The target is the regulatory protein RecX from Azospirillum.

Target sequence: MTEAVEDCRRKFADLVKLNGISSKYIERDTERRILEDGVVRCGLTLEEARGVMRCVADDYDLVFESETDRRIRQVLDKHAGKKGKIGKKQFNQTASILRDFSNDSISEEEARRHIKRIMTDNGWQPKRAGLIPTKRWYRKIET

Starting minibinder: MSEEEKREFYIRTFRRVAEEVDSEEVREVRREFERVVRSGRASARVAKAFLRRLLRIVLRIILQ

Predicted starting complex, target first:
Amino acid sequence: MTEAVEDCRRKFADLVKLNGISSKYIERDTERRILEDGVVRCGLTLEEARGVMRCVADDYDLVFESETDRRIRQVLDKHAGKKGKIGKKQFNQTASILRDFSNDSISEEEARRHIKRIMTDNGWQPKRAGLIPTKRWYRKIET
Amino acid sequence: MSEEEKREFYIRTFRRVAEEVDSEEVREVRREFERVVRSGRASARVAKAFLRRLLRIVLRIILQ
Repeated sequence: MTEAVEDCRRKFADLVKLNGISSKYIERDTERRILEDGVVRCGLTLEEARGVMRCVADDYDLVFESETDRRIRQVLDKHAGKKGKIGKKQFNQTASILRDFSNDSISEEEARRHIKRIMTDNGWQPKRAGLIPTKRWYRKIET
Repeated sequence: MSEEEKREFYIRTFRRVAEEVDSEEVREVRREFERVVRSGRASARVAKAFLRRLLRIVLRIILQ
């Protein structure tokens, strides 16, 4: 039993490593599929699968979109304050943080789309910017 | 593993995972699953599909 469980943990760890070969940035849907396979194919409990995946991520410097999203939400929450508005400069700084955290594995346009999605999901609004203040800088970001 | 062993594994695992989260979405999938099991229609393939469906719901909630 213990040897069989250890074989399952090793097999699952290899699965996680293989998914990190093409990109160290693991999208949310990929994380879900990996965890599903850990439980369904490898016979791990959900807690075991999450633990093994964390260990592999730490060893191989993998970055998960779910974790990045959580950190970015915290940064945006701080910027939004009570008014719930985020300025262009704050938005650009947050995009830079996201790209740095991902080791530049995602494009600047992808990072901007991601932050806009997070803002939309949390009800945060852009501030107007420019000499003639508009929200064009934000509206042009395609999501 | 034999097909019956796989079936038993998926059913047991489904029930374990369903306890991770208390939500109406999980309860509805569990009710549907248990009806299928009681009626004798839960093959290994069917039980596996239910388990994957449950995991998508639970993981969406847990990994928010």

All structures and binding outcomes here are computed predictions, not measurements.

## Step 1: F9I+R52Q

Binding to the target under F9I+R52Q is predicted to be impaired. The binder's Arg52 forms salt bridges with target Glu36 and Asp37 and rests against Val40, whereas the shorter, neutral glutamine only grazes Glu36 and Val40. In binder helix 1, Phe9 reaches target Gly43, but isoleucine finds no stable contact. Either loss could be responsible. The starting design remains the baseline.

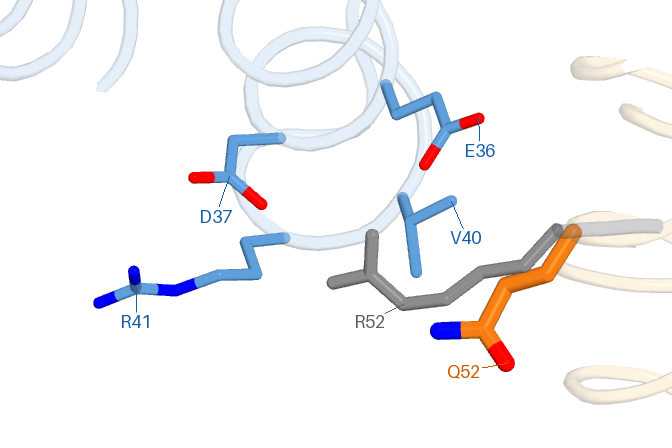
R52Q beside target Glu36, Asp37 and Val40, with the old side chain in gray, the new one in orange and target residues in blue. Dashes in these pictures mark polar contacts in a single prediction; the text counts only contacts that most of the models share.

## Step 2: L55Y+L59F

Swapping in L55Y+L59F is expected to leave a much weaker binder. Both leucines sit on binder helix 3: Leu55 lies against target Glu36 and Val39, and Leu59 against target Arg32, Leu35 and Leu46. The variant cannot be placed reliably on the target, so its contacts are unknown. Aromatic rings may be too bulky here, and the baseline keeps both leucines.

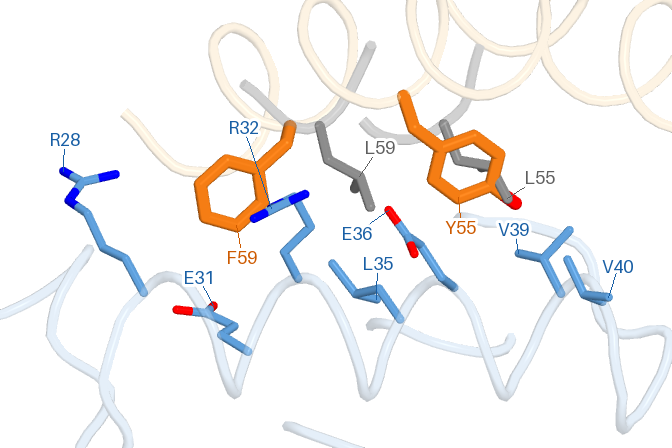
L55Y+L59F with target Arg32, Leu35, Glu36 and Val39.

## Step 3: L51F+Q64E

Modelling L51F+Q64E suggests far poorer binding. In the baseline, binder Leu51 makes a hydrophobic contact with target Val40, and the terminal Gln64 has a backbone hydrogen bond to target Arg73. No dependable bound arrangement emerges for the variant. Crowding by phenylalanine is plausible, but its effect cannot be separated from the glutamate's. Neither is kept.

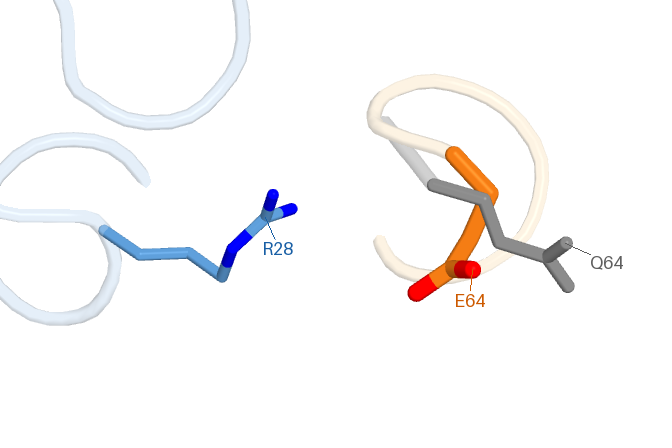
Q64E near target Arg28.

## Step 4: K48Y+L63E

The K48Y+L63E variant's predicted affinity decreases sharply. Binder Tyr48 touches target Val40, as the lysine does. Binder Leu63 lies against target Glu31 and has a backbone hydrogen bond to Arg28. Glutamate instead forms salt bridges with target Arg28 and Arg32, but brings its charge close to Glu31. Repulsion and lost packing may outweigh the new ion pairs, though the tyrosine could also contribute. The baseline stands.

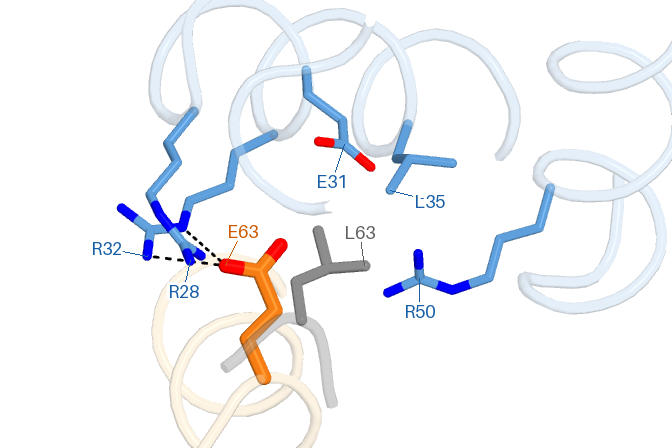
L63E among target Arg28, Glu31 and Arg32.

## Step 5: Q64D

Bottom line on Q64D: improved predicted binding. The binder's last residue makes the same backbone hydrogen bond to target Arg73 before and after, so the contacts do not explain the gain. A negative side chain may suit the nearby target arginines, although no salt bridge appears. The Q64D variant becomes the baseline.

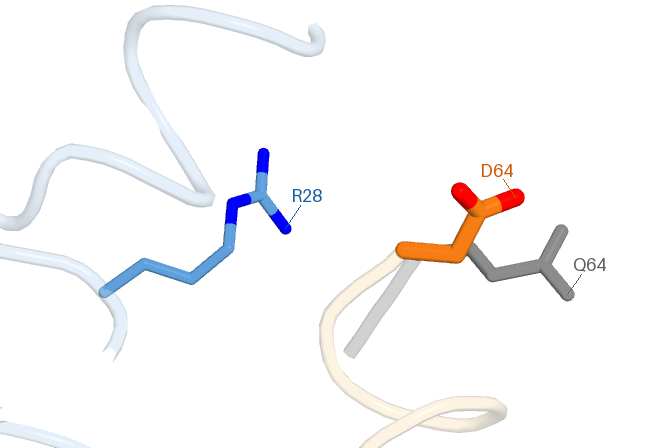
Q64D near target Arg28.

## Step 6: E20A+L55M

Computed binding under E20A+L55M is severely impaired. Binder Glu20, on helix 1, only brushes target Leu46, while binder Leu55 sits against target Glu36 and Val39. The variant yields no trustworthy complex. Flexible methionine may fill the leucine's place less well, or the glutamate may matter more than its light contact implies. Both substitutions are dropped.

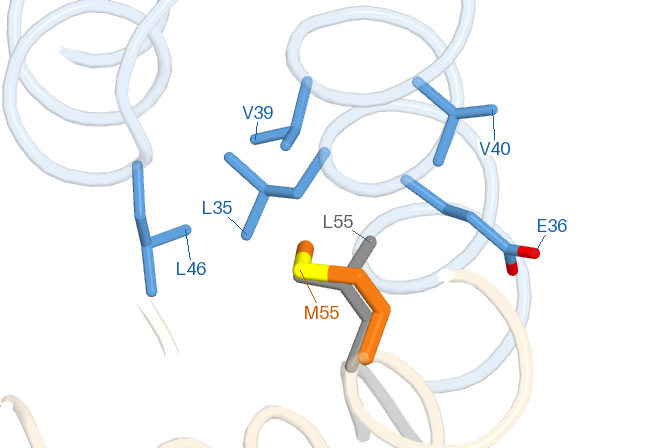
L55M with target Leu35, Glu36, Val39 and Val40.

## Step 7: L59Y+L63K

Swapping in L59Y+L63K is predicted to weaken the binder. Its Tyr59 hydrogen-bonds to target Glu31 and the Arg28 backbone, but gives up the leucine's contacts with target Leu35 and Leu46. Binder Lys63 gains a salt bridge to target Glu31, loses the backbone bond to Arg28 and approaches the like-charged Arg50.

Elsewhere, binder helix 1 picks up contacts while its Phe9 leaves target Gly43, and binder Lys48 and Arg52 leave target Val40. The new polar bonds seem not to repay the lost hydrophobic packing. The baseline is unchanged.

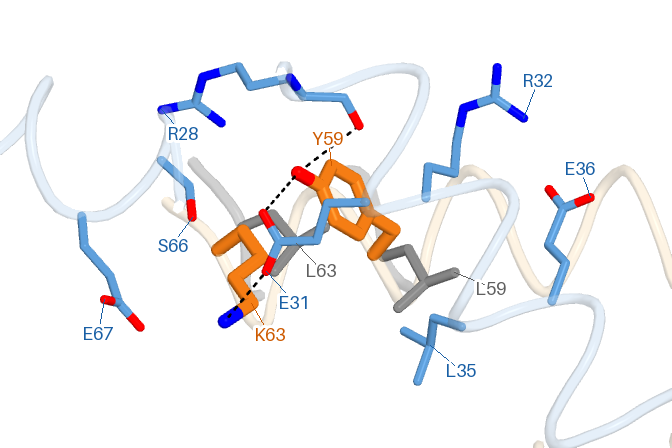
L59Y+L63K with target Arg28, Glu31, Arg32 and Ser66.

## Step 8: R52E

Modelling R52E suggests poorer binding. In the baseline, binder Arg52 pairs with target Glu36 and leans on Val40. Glutamate loses the salt bridge and scarcely reaches the valine. Because this substitution comes alone, the cost belongs to position 52. Together with step 1, it suggests that a long, positive side chain suits this acidic patch, and Arg52 stays.

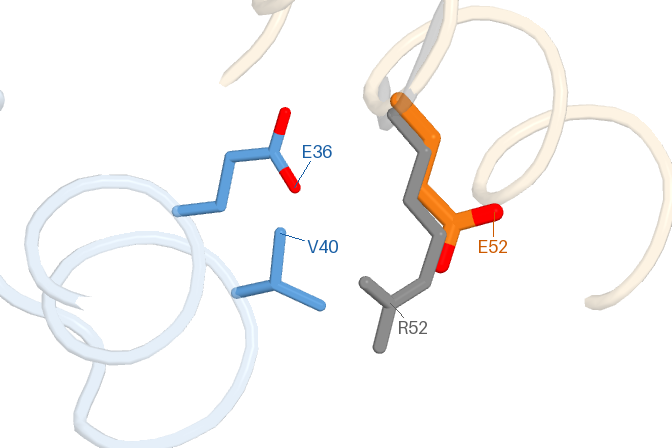
R52E beside target Glu36 and Val40.

## Step 9: L51H+D64Y

The L51H+D64Y variant's computed affinity falls steeply. Polar histidine replaces the binder leucine that covers target Val40, and bulky tyrosine replaces the aspartate whose backbone bonds to target Arg73. The resulting complex is too uncertain to interpret. As in step 3, a ring at position 51 may fit poorly, but position 64 changes both times. Neither substitution goes forward.

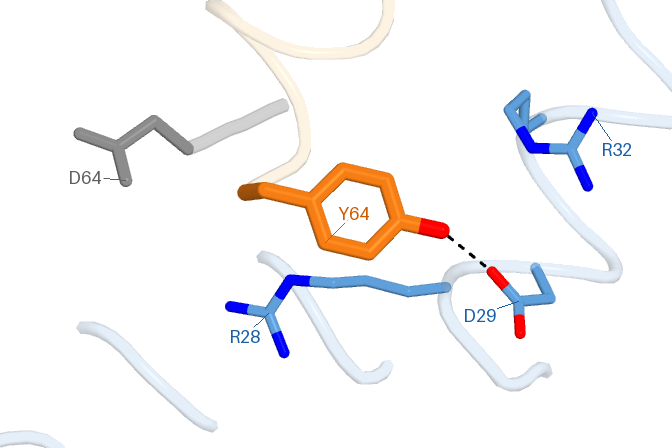
D64Y near target Arg28, Asp29 and Arg32.

## Step 10: F9Y+L59I

Bottom line on F9Y+L59I: binding is predicted to improve. Binder Tyr9 keeps the ring's contact with target Gly43 and adds a hydrogen bond to the Val39 backbone, a role its hydroxyl suits. Binder Ile59 retains target Arg32, Leu35 and Leu46 and also reaches Glu36. Nearby, binder Ile62 meets target Arg50, and binder Leu63 trades target Leu35 for Ser66.

Both substitutions preserve existing packing while adding to it, which may explain the gain, though neither can be credited alone. Both join Asp64 in the baseline.

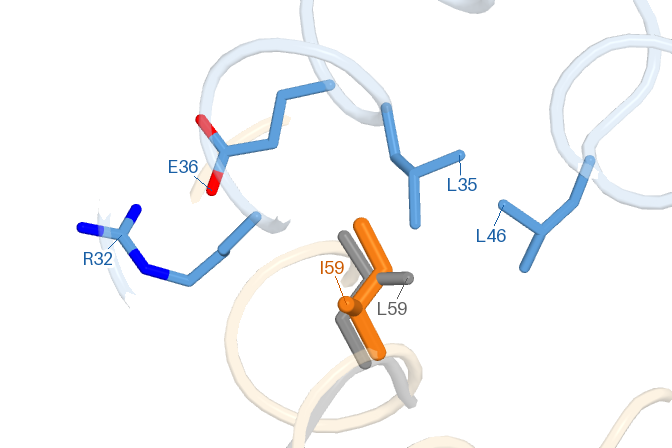
L59I among target Arg32, Leu35, Glu36 and Leu46.

## Step 11: K48I+I62D

Binding under K48I+I62D is expected to be greatly impaired. Binder Ile48 keeps only a trace of the lysine's contact with target Val40. Binder Asp62 stays against target Arg50 and adds a salt bridge, but binder Tyr9 loses its hold on target Val39 and Gly43. A local ion pair apparently cannot offset losses elsewhere, and the baseline stands.

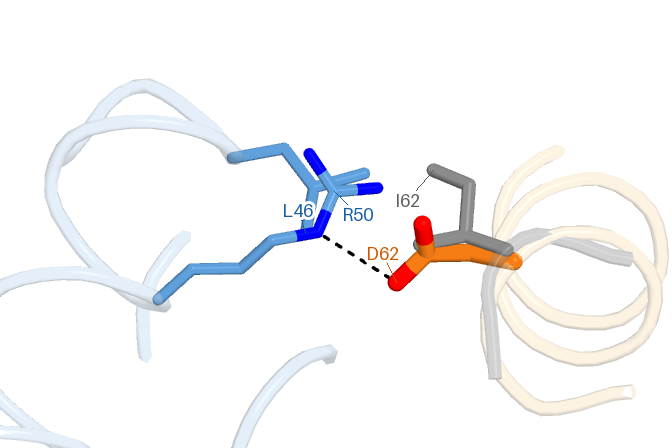
I62D beside target Leu46 and Arg50.

## Step 12: I59N

Swapping in I59N is predicted to leave a far weaker binder. Its Ile59 nestles among target Leu35, Leu46, Arg32 and Glu36, whereas the asparagine variant has no reliable placement. The two side chains are similar in size, so polarity is the likely problem: an amide is costly to bury against leucines. Ile59 is retained.

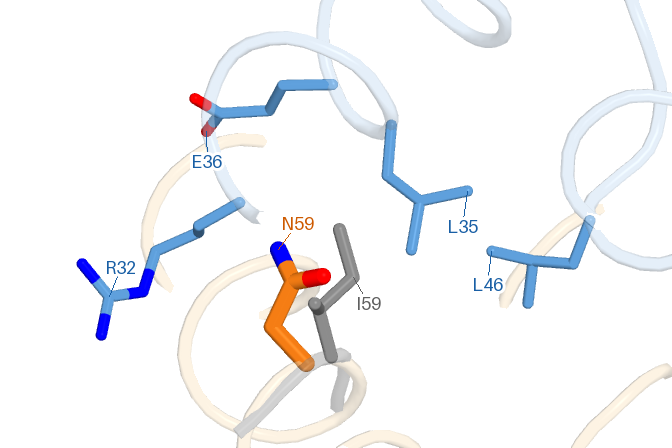
I59N with target Arg32, Leu35, Glu36 and Leu46.

## Step 13: K48R+I59F

Modelling K48R+I59F suggests much poorer binding. Binder Phe59 touches the same target residues as isoleucine, but binder Arg48 has no lasting contact, and binder Arg52 also leaves target Val40. On helix 1, Tyr9 leaves target Gly43 and moves its hydrogen bond from the Val39 backbone to that of Val40, while binder Arg16 and Glu20 engage target Leu44 and Thr45. The larger ring may shift how the binder sits, although K48R could share the blame. Both are discarded.

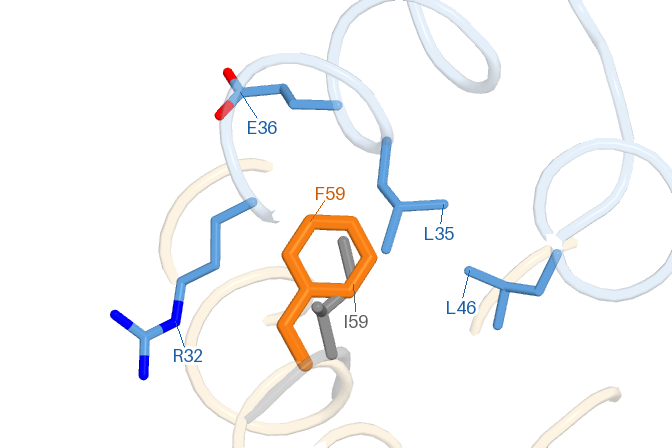
I59F among target Arg32, Leu35, Glu36 and Leu46.

## Step 14: R16K+L63G

The R16K+L63G variant's predicted affinity drops sharply. Binder position 16 only skims target Thr45 with either side chain. Binder Gly63 loses the leucine's packing against target Glu31 and Ser66, leaving a faint contact with Arg50, and binder Ile59 slips off target Glu36. Glycine removes contact surface and tends to fray helices, making it the likelier cause. The baseline does not change.

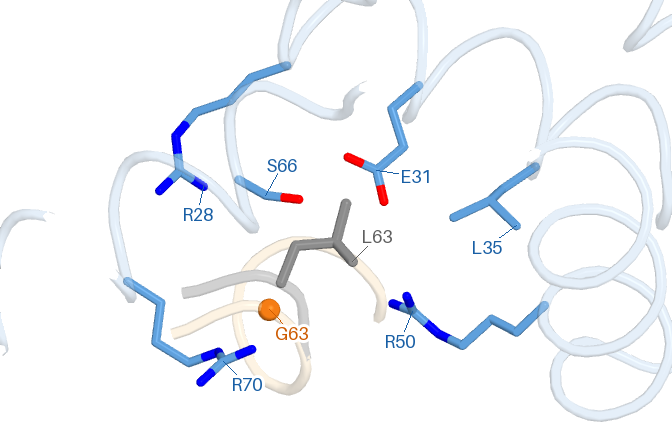
L63G with target Glu31, Arg50 and Ser66.

## Step 15: V58A+D64Q

Bottom line on V58A+D64Q: improved binding in the prediction. Binder position 58 hardly touches target Leu46 as either valine or alanine. In this baseline, binder Asp64 only grazes target Arg28, Arg70 and Arg73, and the variant with Gln64 regains the backbone bond to Arg73.

Elsewhere, binder Tyr9 gains a hydrogen bond to the target's Val40 backbone, and binder Glu20 settles against target Thr45 and bonds to the Leu46 backbone. In exchange, Tyr9 leaves target Gly43, and binder Lys48 and Arg52 leave target Val40. The smaller alanine may let helix 1 sit closer, but its effect is not isolated. Both substitutions enter the baseline.

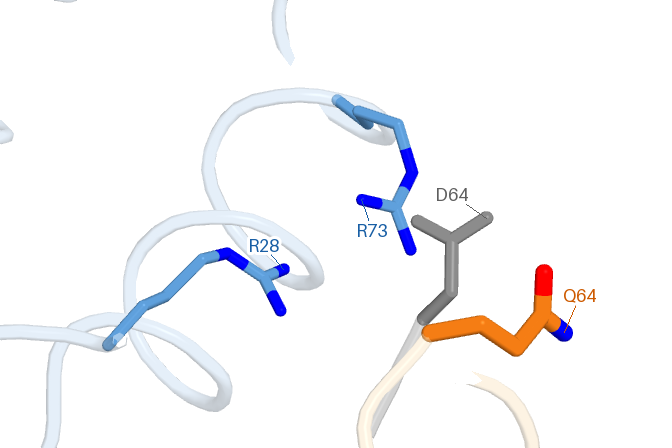
D64Q near target Arg28 and Arg73.

## Step 16: R16Y+I62Q

Modelled binding under R16Y+I62Q is strongly impaired. Binder Arg16 now hydrogen-bonds to the backbone of target Gly43 and Leu44, whereas tyrosine simply rests on Thr45. Binder Gln62 exchanges isoleucine's packing against target Leu46 and Arg50 for a hydrogen bond to Arg50.

Some earlier packing returns, but binder Tyr9 and Glu20 lose their bonds to the backbone of target Val40 and Leu46, and Glu20 sits near the like-charged target Glu47. A looser grip on the target loop may explain the result. Neither substitution is kept.

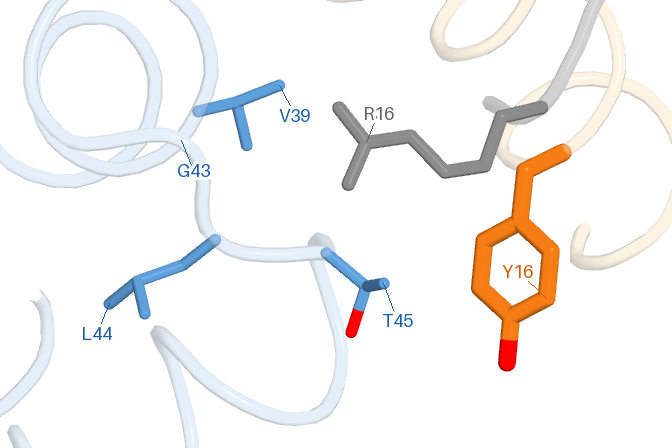
R16Y beside target Gly43, Leu44 and Thr45.

## Step 17: L63Y

Swapping in L63Y is expected to give a weaker binder. Tyrosine keeps the leucine's contacts with target Glu31 and Leu35, reaches Ser66 and hydrogen-bonds to Glu31, but the backbone bond to target Arg28 disappears. Binder Tyr9 gains contact with target Gly43, while binder Ile59 and Ile62 lose target Glu36 and Leu46, respectively. Accommodating the ring may disturb its neighbours on helix 3. Leu63 stays.

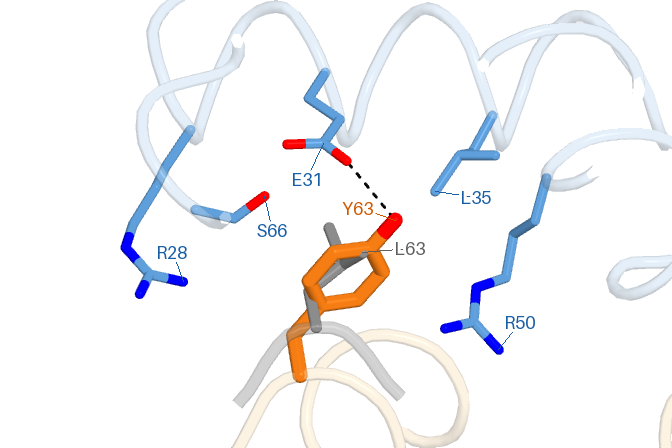
L63Y among target Arg28, Glu31, Leu35 and Ser66.

## The final design

The best design is the baseline from step 15, which is predicted to bind far better than the start. It carries F9Y+V58A+L59I, with position 64 back at glutamine.

Final sequence: MSEEEKREYYIRTFRRVAEEVDSEEVREVRREFERVVRSGRASARVAKAFLRRLLRIAIRIILQ

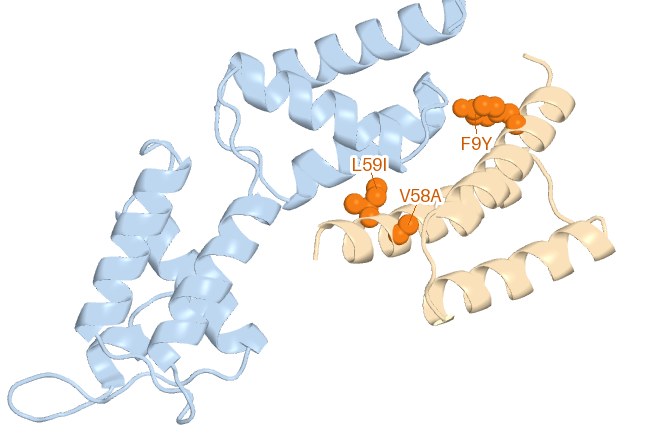
The whole final complex, with the target in pale blue, the binder in pale orange and the side chains of F9Y+V58A+L59I as orange spheres.

## What RecX wants from a binder

The predictions favor branched, nonpolar side chains along binder helix 3. Leu51 covers target Val40, Leu55 meets target Glu36 and Val39, Ile59 sits against target Leu35 and Leu46, Ile62 against target Leu46 and Arg50, and Leu63 against target Glu31 and Leu35. Single substitutions support this at positions 59 and 63, while the other evidence comes from pairs.

On binder helix 1, they favor side chains that hydrogen-bond to the target's backbone: Tyr9 to target Val39 and Val40, Arg16 to target Gly43 and Leu44, and Glu20 to target Leu46 and Glu47. A small residue at binder position 58 accompanies this arrangement. The binder's last two residues bond through their backbone to target Arg28 and Arg73, and either glutamine or aspartate can serve at position 64.

The predictions disfavor asparagine at binder position 59, tyrosine at 63 and glutamate at 52, although Arg52 makes no steady contact in the final complex. Variants with rings at 51, 55 or 59, or with Lys48 replaced, also fare worse, always alongside a second substitution. Above all, they argue against trading close nonpolar packing for an extra salt bridge or hydrogen bond.